Shaping an antibody against nucleoid-associated protein CFH44_00149

An aspartate sits partway along a helix of CFH44_00149, a nucleoid-associated protein from Pseudomonadota, with other acidic residues nearby and a methionine right beside it. This mix of negative charge and greasy surface was the site for an antibody Fv design.

The target sequence: MVGMGDMMGMMKKAKQMQKDMEKMQKDLEKVEMSSTIADMVTVTVSGKGDMKALKIEDSAMADKETLEDMILAAFNDAKDKANAHTEAEMKKITGGINIPGF

The starting antibody: VH: EVQLQESGAELMKPGASVKISCKATGYKSKNKEFEWIKQRPGHSLEWIGEIDTNDGYTYYNEKVKGKVTFTADASSNTAYMQLSSLTSEDSAVYYCAREYKNSVYWGQGTTLTVSS VL: DIELTQSPATLSVTPGDSVSLSCRASQSVRHLFHWYQQKSHESPRLLIKYAKFLVSGIPSRFSGSGSGTDFTLSINSVETEDFGVYFCQQKFPKPSTFGGGTKLDIK

Predicted structure:
């Protein structure tokens, strides 16, 4: 059994990391990432990946199937930006240790 | 009127680093993405990645991981690509490109020669 | 990564002939697909965007068709200015990729 002082030190570090992660999660709800495809379709997602906005230029309305494809691409690209942002923020908290599922 | 102007040709030694620039003029788009493309002699085009100067987001092709770094200066509408630890495999023409008003515009290309 | 396979690699024709150039994707790229022309010592020039839309300023003898995995660039009545290399590109998913090119030569 580790000493009581060692255990308290480890628990203090773990509690601080949990607190930092909770703050990050709350801050992610307020972060927005946008992607624009072909200068015609813009999608904005939150840091959690929820779609917040979709803007379509008139020029994108000429072909329904191409517009659908551009919307899909813009959304997936914006989500990739949000995931990259979350990964970077997690790295600051964990010192570079990747925690799956988080 | 719409133009991408790249920096001039470079002759470099193995192991050095080089920074190529691409200045955009005549653009009034909210889309501020610059793409970079490599073409070795006798080879096809290879997409290197992109930088979005609005938020600084970069995406790199996995094949260039650790070789390439993108930066930008939004005030001058200029993108930069730095290549490090040059080898003969880096000898190529490097293009920048941007989508604008339903077209794609290309720079004139920057020839990089890495000689041993 | 999505592989684009262009065929033929080289096509020799006489001005006035009509030709078709093929590009096949290893996975569906839907309509996010472009055709370029590249002449010697020049940057690529966009000809066809989103598989089928002719870019402003490109001659109407050029057309594009296909979706998903099989794409065709057609040139009706080739002119001498049309000789060069033609590349296909898929835009999404990332990374974007290009085909190996088709060289259109004068016979």
């Amino acid at each position: 059994m580790v000493g009581m002082g060692d255990m308290m030190g480890m628990m203090k570090k773990a509690k601080q990391m949990q607190k930092d992660m909770e703050k990050m999660q709350k801050d992610l709800e307020k972060v927005e990432m946008s992607s624009t495809i072909a200068d015609m379709v813009t999608v904005t997602v939150s840091g959690k990946g929820d779609m917040k906005a979709l803007k379509i230029e008139d020029s994108a309305m000429a072909d329904k199937e191409t517009l659908e494809d551009m919307i899909l691409a813009a959304f997936n690209d914006a989500k990739d930006k949000a995931n990259a942002h979350t990964e970077a923020e997690m790295k600051k908290i964990t010192g570079g240790i990747n925690i799956p599922g988080f | 009127e719409v133009q991408l102007q790249e920096s001039g040709a470079e002759l470099m030694k193995p192991g050095a680093s080089v920074k190529i620039s691409c200045k955009a003029t005549g653009y009034k788009s909210k889309n501020k993405e610059f793409e970079w493309i490599k073409q070795r002699p006798g080879h096809s085009l290879e997409w290197i990645g992109e930088i979005d100067t609005n938020d600084g987001y970069t995406y790199y092709n996995e094949k260039v991981k650790g070789k390439v770094t993108f930066t930008a200066d939004a005030s001058s509408n200029t993108a930069y690509m730095q290549l490090s630890s040059l080898t003969s495999e880096d000898s190529a023409v490097y293009y920048c490109a941007r989508e604008y008003k339903n077209s794609v515009y290309w720079g004139q290309g920057t020839t990089l020669t890495v000689s041993s | 990564d999505i592989e684009l396979t262009q065929s033929p690699a080289t096509l020799s024709v006489t001005p006035g002939d009509s030709v078709s150039l093929s590009c096949r994707a290893s996975q569906s790229v839907r309509h996010l697909f472009h055709w370029y022309q590249q002449k010697s010592h020049e940057s690529p020039r966009l000809l066809i965007k989103y598989a089928k839309f002719l870019v402003s300023g490109i001659p109407s003898r050029f057309s594009g068709s296909g979706s998903g995995t099989d794409f065709t660039l057609s040139i009706n009545s080739v002119e001498t200015e049309d000789f060069g290399v033609y590349f296909c590109q898929q835009k999404f998913p990332k990374p974007s990729t290009f085909g190996g090119g088709t060289k259109l030569d004068i016979k």

Every structure and outcome here is a computed prediction, and none has been tested at the bench. At each step, a script made replacements in the baseline, the best design so far. Antibody residues are labelled HC (heavy chain) or LC (light chain), and unlabelled residues belong to the target. Numbering runs sequentially along each chain.

Step 1 paired LC His31→Arg with LC Phe53→Glu. The histidine had hydrogen-bonded to Glu65 and Asp69, and the phenylalanine had rested on Asp63. With both replaced, predicted affinity stayed about level, and the baseline stood. The arginine formed salt bridges with Asp63 and Glu65, while the glutamate only grazed Thr66. Adding opposite charges near an acidic patch may have had cancelling effects.

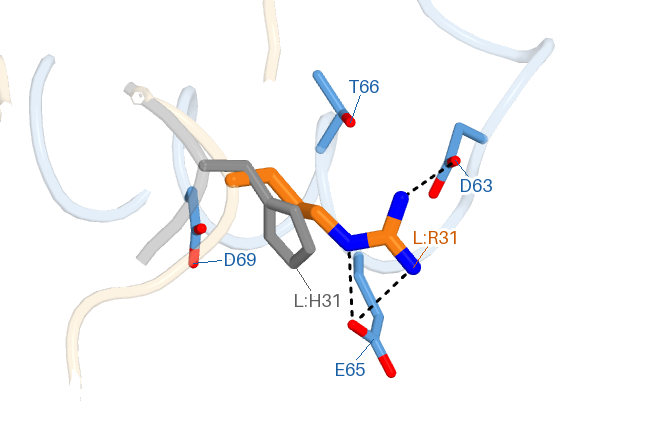
LC His31→Arg, with the old side chain gray, the new one orange, and target residues Asp63, Glu65, Thr66 and Asp69 blue. In every panel, a dashed line is a polar contact in that particular model; a bond that most other predictions lack is treated as absent in the text.

Step 2 combined LC His31→Arg with LC Leu32→Met, whose leucine had lain against Asp69. Their effect was to strengthen predicted binding, and both entered the baseline. The methionine kept the leucine's contact, and the arginine made a salt bridge with Glu65. Matching charges could explain the gain, though neither replacement was tested alone.

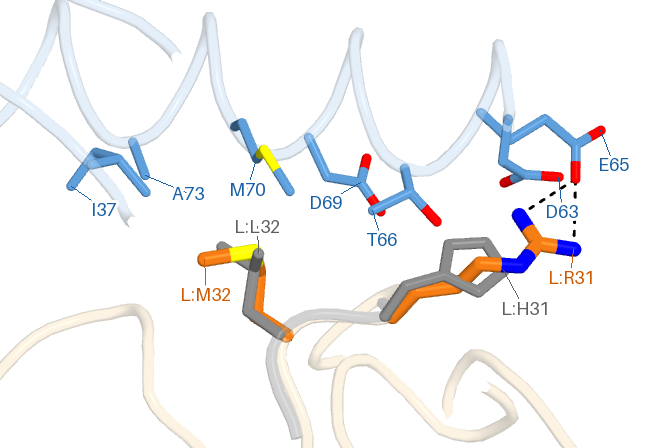
LC His31→Arg and LC Leu32→Met near Glu65, Asp69 and Met70.

Step 3 tried LC Met32→Leu, at Asp69, and LC Phe53→His, where the ring had touched Asp63 and Thr66. Modelled binding was preserved, so the baseline held. Leucine still met Asp69, and histidine hydrogen-bonded to Asp63, suggesting that both positions had some latitude.

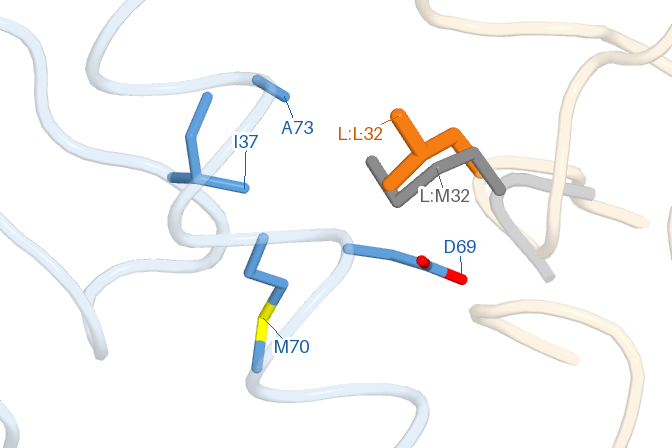
LC Met32→Leu beside Ile37, Asp69, Met70 and Ala73.

Step 4 made LC Tyr50→Arg and LC Phe92→Val. The tyrosine had covered Ala38, Thr66 and Met70, and the phenylalanine Ala73 and Asn76. Predicted affinity fell, and the pair was dropped. Arginine lost Ala38, and valine scarcely reached Ala73. Removing two broad rings probably loosened the fit against these uncharged residues.

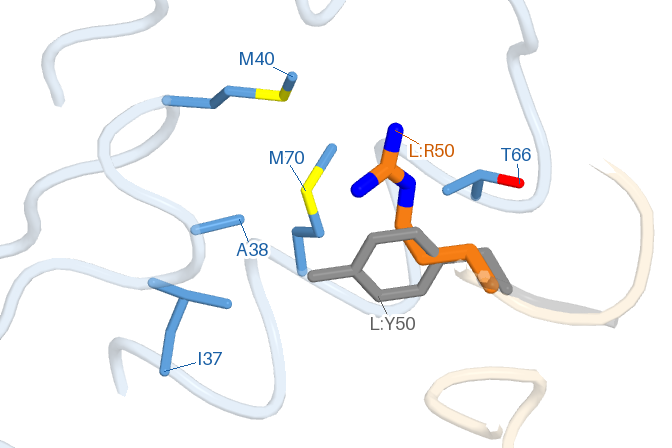
LC Tyr50→Arg near Ala38, Thr66 and Met70.

Step 5 brought HC Asp52→Asn, at a salt bridge with Lys81, and LC Phe92→Leu, over Ala73 and Asn76. They left computed binding much as it was and were not kept. Both heavy-chain salt bridges to Lys81 vanished, while leucine settled against Ile37 and Ala73. Either those bridges mattered little or the hydrophobic contact made up for them.

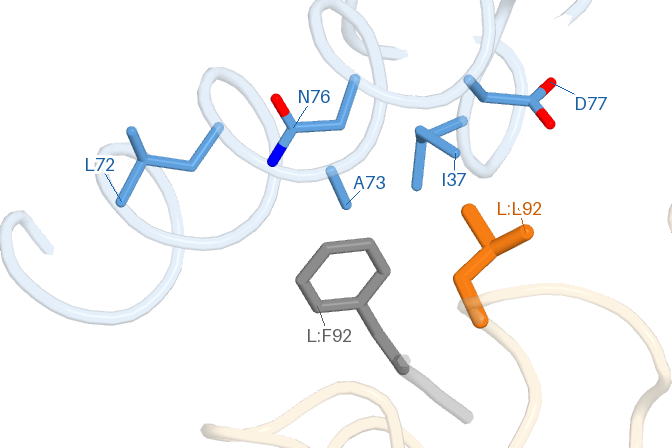
LC Phe92→Leu among Ile37, Ala73 and Asn76.

Step 6 combined HC Lys28→Ile, HC Glu33→Asp and LC Phe53→His. The lysine had lacked a stable partner, the glutamate had sat near the similarly charged Asp77, and the phenylalanine had touched Asp63 and Thr66. Predicted binding improved, and all three joined the baseline. Histidine hydrogen-bonded to Asp63 and Thr66, while neither new heavy-chain residue held a contact. The shorter aspartate may have eased repulsion from Asp77, but its share cannot be separated out.

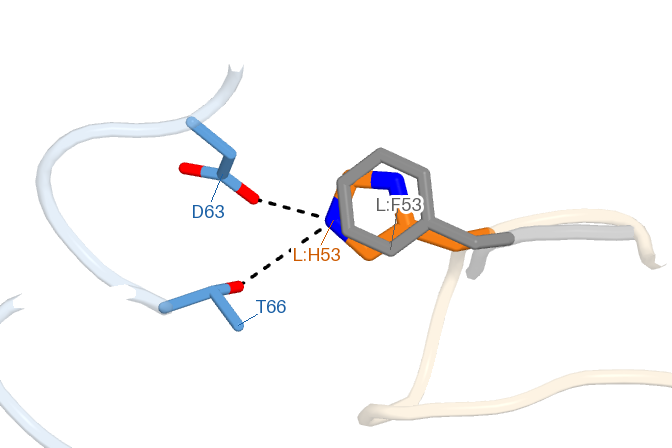
LC Phe53→His beside Asp63 and Thr66.

Step 7 tried HC Lys30→Leu, HC Tyr57→Arg and LC Phe92→Ala. The lysine had made no lasting contact, the tyrosine had leaned on Lys81, and the phenylalanine on Ala73 and Asn76. Expected affinity decreased, leaving the baseline unchanged. Arginine touched Met33 and Lys81, while alanine hardly met Ala73. Like charges at Lys81 and lost packing at Ala73 are both plausible costs.

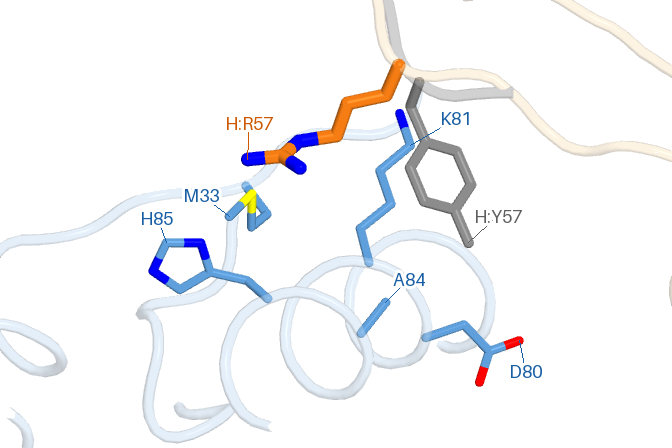
HC Tyr57→Arg near Met33, Lys81 and Ala84.

Step 8 made HC Asp52→Tyr, HC Lys101→Leu and LC Arg30→Tyr. The aspartate had paired with Lys81, the lysine had lain across Asp39 and Met40, and the arginine had bridged to Asp69 and touched Leu72. The set weakened predicted binding greatly and was discarded. HC Tyr52 hydrogen-bonded to Asp77 and touched Lys81, but the leucine kept only a backbone bond to Ala38, and LC Tyr30 found no firm partner. Stripping positive charge from an acidic interface probably hurt.

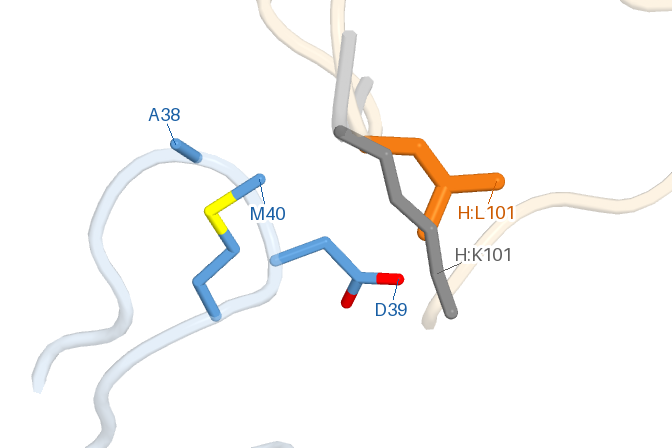
HC Lys101→Leu beside Ala38, Asp39 and Met40.

Step 9 introduced LC Met32→Tyr, LC Tyr50→Ile and LC Phe92→Ile. The old residues had lined the helix from Thr66 to Asn76. Modelled binding was severely impaired, and none was kept. The new tyrosine met Ile37 instead of Asp69, and the isoleucines gave up Met70 and Asn76. The light chain apparently no longer matched the helix's shape.

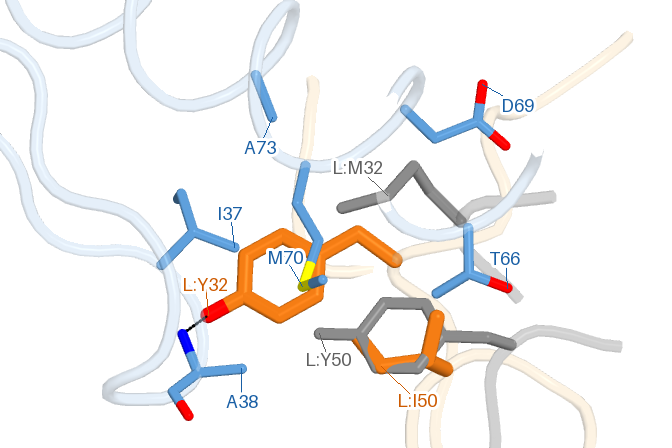
LC Tyr50→Ile and LC Met32→Tyr near Ile37, Thr66, Asp69 and Met70.

Step 10 paired LC Met32→Trp, at Asp69, with LC Tyr50→Gln, over Thr66 and Met70. Predicted affinity dropped sharply, so the baseline stood. Tryptophan reached Asp69 and Ala73, but glutamine only skimmed the surface, and LC Arg31 lost its backbone hydrogen bond to Asp69. The bulky tryptophan may have displaced its loop while the glutamine left Met70 uncovered.

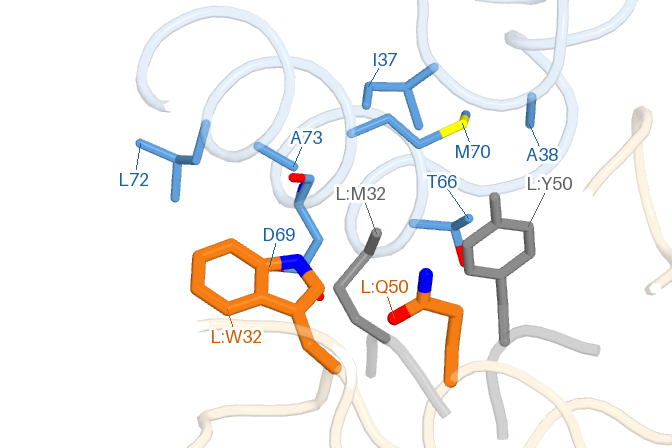
LC Met32→Trp and LC Tyr50→Gln near Thr66, Asp69, Met70 and Ala73.

Step 11 combined HC Asn31→Lys, LC Arg30→Tyr and LC Tyr50→Trp. The asparagine had brushed Thr36 and Asp39, the arginine had held Asp69 and Leu72, and the tyrosine Thr66 and Met70. These weakened computed binding and were set aside. Lysine met Thr36, and tryptophan covered Ala38, Thr66 and Met70, but LC Tyr30 touched Asp69 without a charge to offer. That lost salt bridge, with another between HC Asp55 and Lys81, may explain the decline.

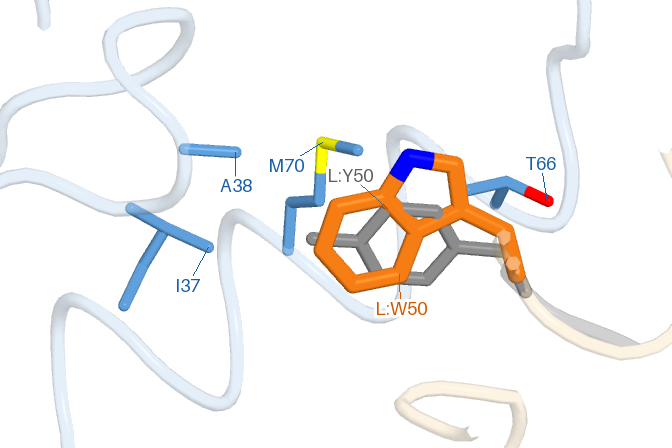
LC Tyr50→Trp beside Ile37, Ala38, Thr66 and Met70.

Step 12 tried LC His53→Ser, at the hydrogen bonds to Asp63 and Thr66, and LC Phe92→Leu, at Ala73 and Asn76. Predicted binding was roughly preserved, and the baseline remained. Serine lost contact and the Lys81 salt bridges broke, but leucine met Ile37 and Ala73, and LC Met32 gained Ile37 and Met70. Hydrophobic packing may have offset the polar losses.

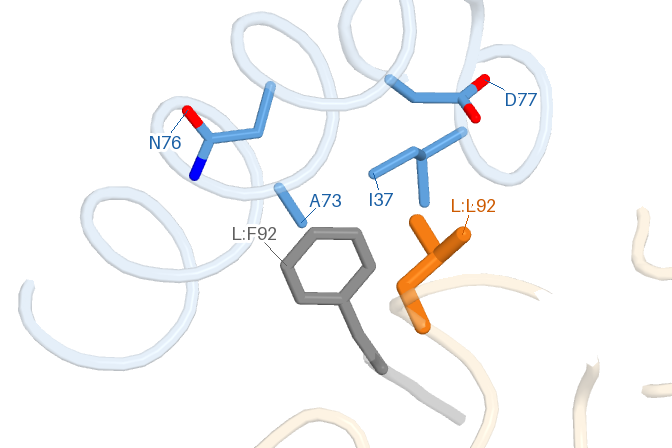
LC Phe92→Leu near Ile37, Ala73, Asn76 and Asp77.

Step 13 made HC Thr53→Ala and HC Lys101→Val. The threonine had no settled contact, while the lysine had touched Asp39 and Met40 and bonded to Ala38 through its backbone. Expected affinity rose, and both entered the baseline. Valine kept Asp39 and Met40 but lost that bond, and alanine stayed unengaged. The benefit may have been indirect: the backbones of HC Lys30 and HC Asn31 now bonded to Asp39, and HC Lys30 paired with Glu57.

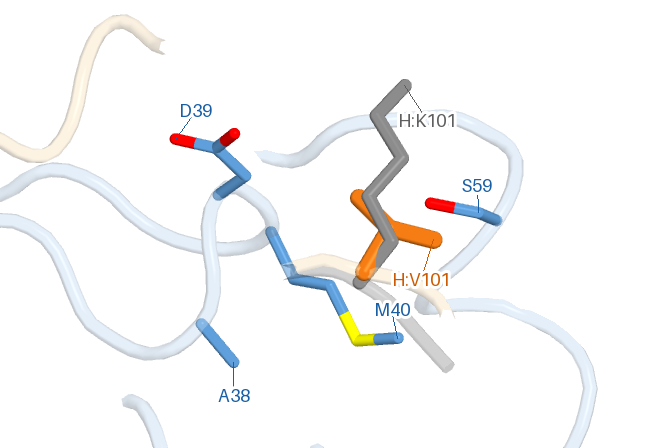
HC Lys101→Val beside Ala38, Asp39 and Met40.

Step 14 brought HC Lys30→Tyr, HC Tyr100→Gly and HC Val101→Lys. The outgoing lysine had held Asp39 and Glu57, the tyrosine had grazed Ala38 and Asp39, and the valine had touched Asp39 and Met40. Together they strengthened modelled binding and were carried forward. HC Tyr30 lay against Asp39 and hydrogen-bonded to Glu57, HC Ile28 and HC Asn31 closed in on Asp39, and the restored lysine met Met40. A snugger wrap around Asp39 is the likely reason, perhaps helped by the room glycine left.

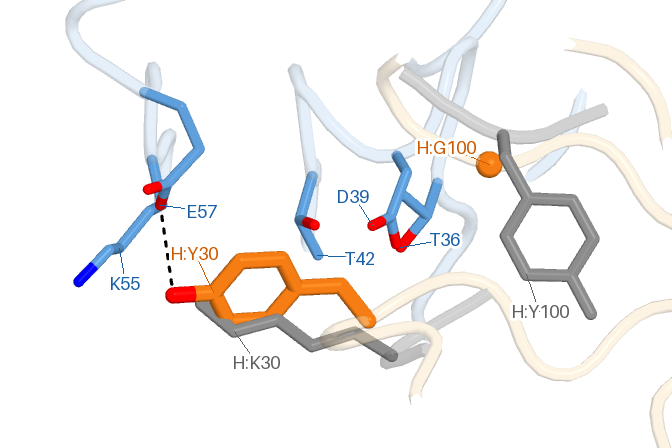
HC Lys30→Tyr and HC Tyr100→Gly near Thr36, Asp39 and Glu57.

Step 15 paired HC Asp55→Ile, at a salt bridge with Lys81, and LC Met32→Leu, at Asp69. Predicted binding held about steady, so neither was adopted. Isoleucine only brushed Met33 and Lys81, while leucine touched Asp69 and Met70. The salt bridge again seemed dispensable.

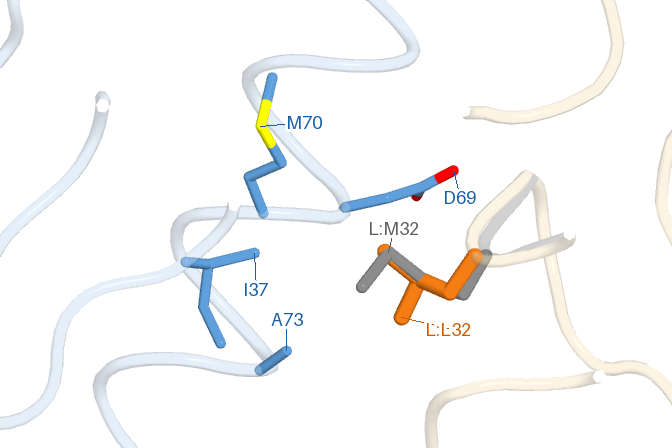
LC Met32→Leu among Ile37, Asp69, Met70 and Ala73.

Step 16 tried HC Ile28→Arg and HC Asp55→Trp, whose old side chains had met Asp39 and Lys81 respectively. Computed affinity declined, and the baseline stayed. Tryptophan found Met33, but arginine held nothing, and HC Ser29 and HC Asn31 each lost a contact with Asp39. A looser grip on that aspartate probably contributed.

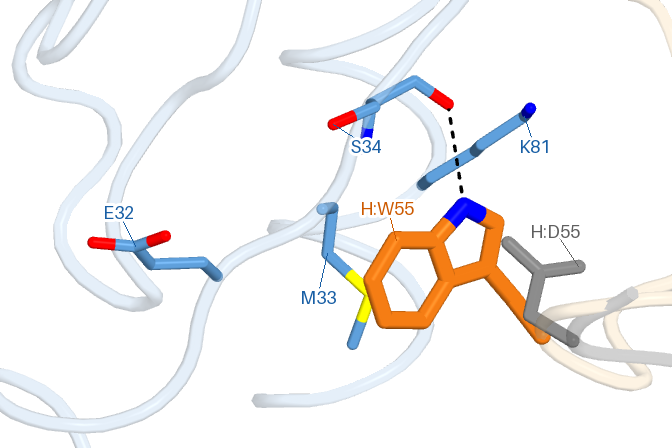
HC Asp55→Trp near Met33, Ser34 and Lys81.

Step 17 combined HC Tyr57→Trp, HC Lys101→Val and LC Lys52→His, at contacts with Lys81, Met40 and Asp63 respectively. They weakened predicted binding and were dropped. Each kept its partner, but the Asp63 salt bridge became a hydrogen bond, and although valine reached Asp39, the first heavy-chain loop partly released it. Either loss could account for the result.

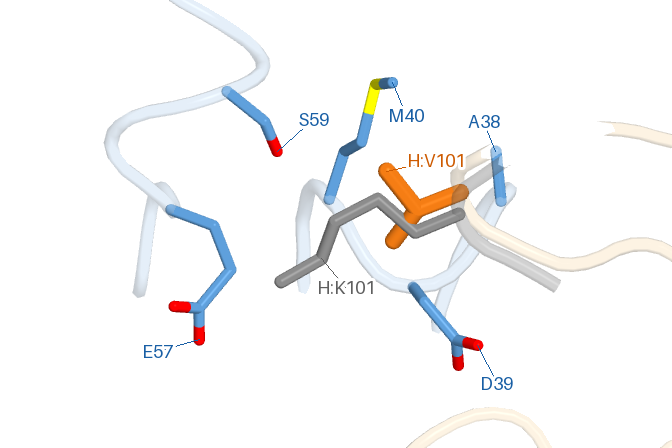
HC Lys101→Val near Ala38, Asp39, Met40 and Glu57.

Step 18 made HC Tyr30→His, HC Asp55→Tyr and HC Tyr57→Ser. The first position had held Asp39 and Glu57, and the others Lys81. Modelled binding was impaired, so the baseline stood. The new tyrosine reached Met33 and Ser34, but histidine lost Glu57, serine nearly let go of Lys81, and neighbouring contacts with Asp39 thinned. The fresh contacts apparently could not repay those losses.

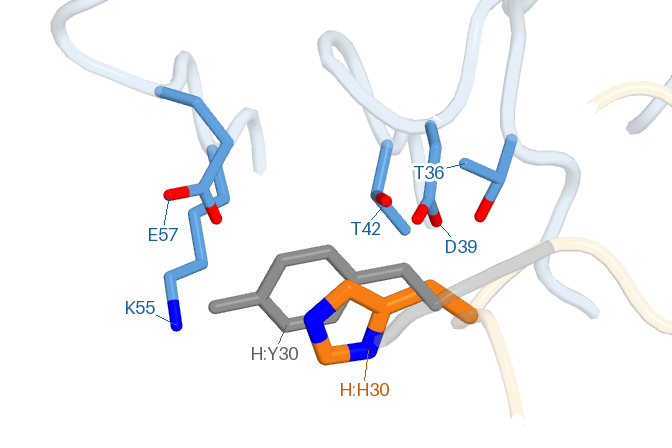
HC Tyr30→His beside Thr36, Asp39 and Glu57.

The best design came from step 14, with a confidently modelled interface and far better predicted binding than the start. It carried HC Ile28, HC Tyr30, HC Asp33, HC Ala53, HC Gly100, LC Arg31, LC Met32 and LC His53.

Its sequence: VH: EVQLQESGAELMKPGASVKISCKATGYISYNKDFEWIKQRPGHSLEWIGEIDANDGYTYYNEKVKGKVTFTADASSNTAYMQLSSLTSEDSAVYYCAREGKNSVYWGQGTTLTVSS VL: DIELTQSPATLSVTPGDSVSLSCRASQSVRRMFHWYQQKSHESPRLLIKYAKHLVSGIPSRFSGSGSGTDFTLSINSVETEDFGVYFCQQKFPKPSTFGGGTKLDIK

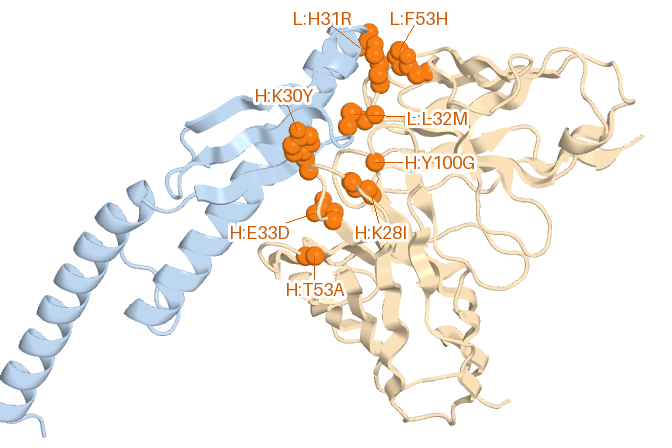
The final complex, with the target pale blue, the antibody pale orange, and side chains that differ from the start as orange spheres.

The predictions favor positive side chains along the target's acidic stretch: LC Arg30 and LC Arg31 at Asp69 and Glu65, LC Lys52 at Asp63, and LC Lys94, which was never varied, at Asp77. Between these charges they favor close packing, with LC Tyr50 over Thr66 and Met70, phenylalanine or leucine at LC 92, and methionine or leucine at LC 32. On the heavy chain, they favor a loop from HC 28 to HC 31 that wraps Asp39 in backbone hydrogen bonds, with HC Tyr30 reaching Glu57 and HC Tyr57 resting on Lys81. The salt bridges to Lys81 appeared more negotiable.

Because replacements always came in groups, each preference is an inference. The predictions argue against giving up LC Arg30, LC Tyr50 or HC Tyr57, putting a large ring at LC 32, using alanine, valine or isoleucine at LC 92, and loosening the hold on Asp39.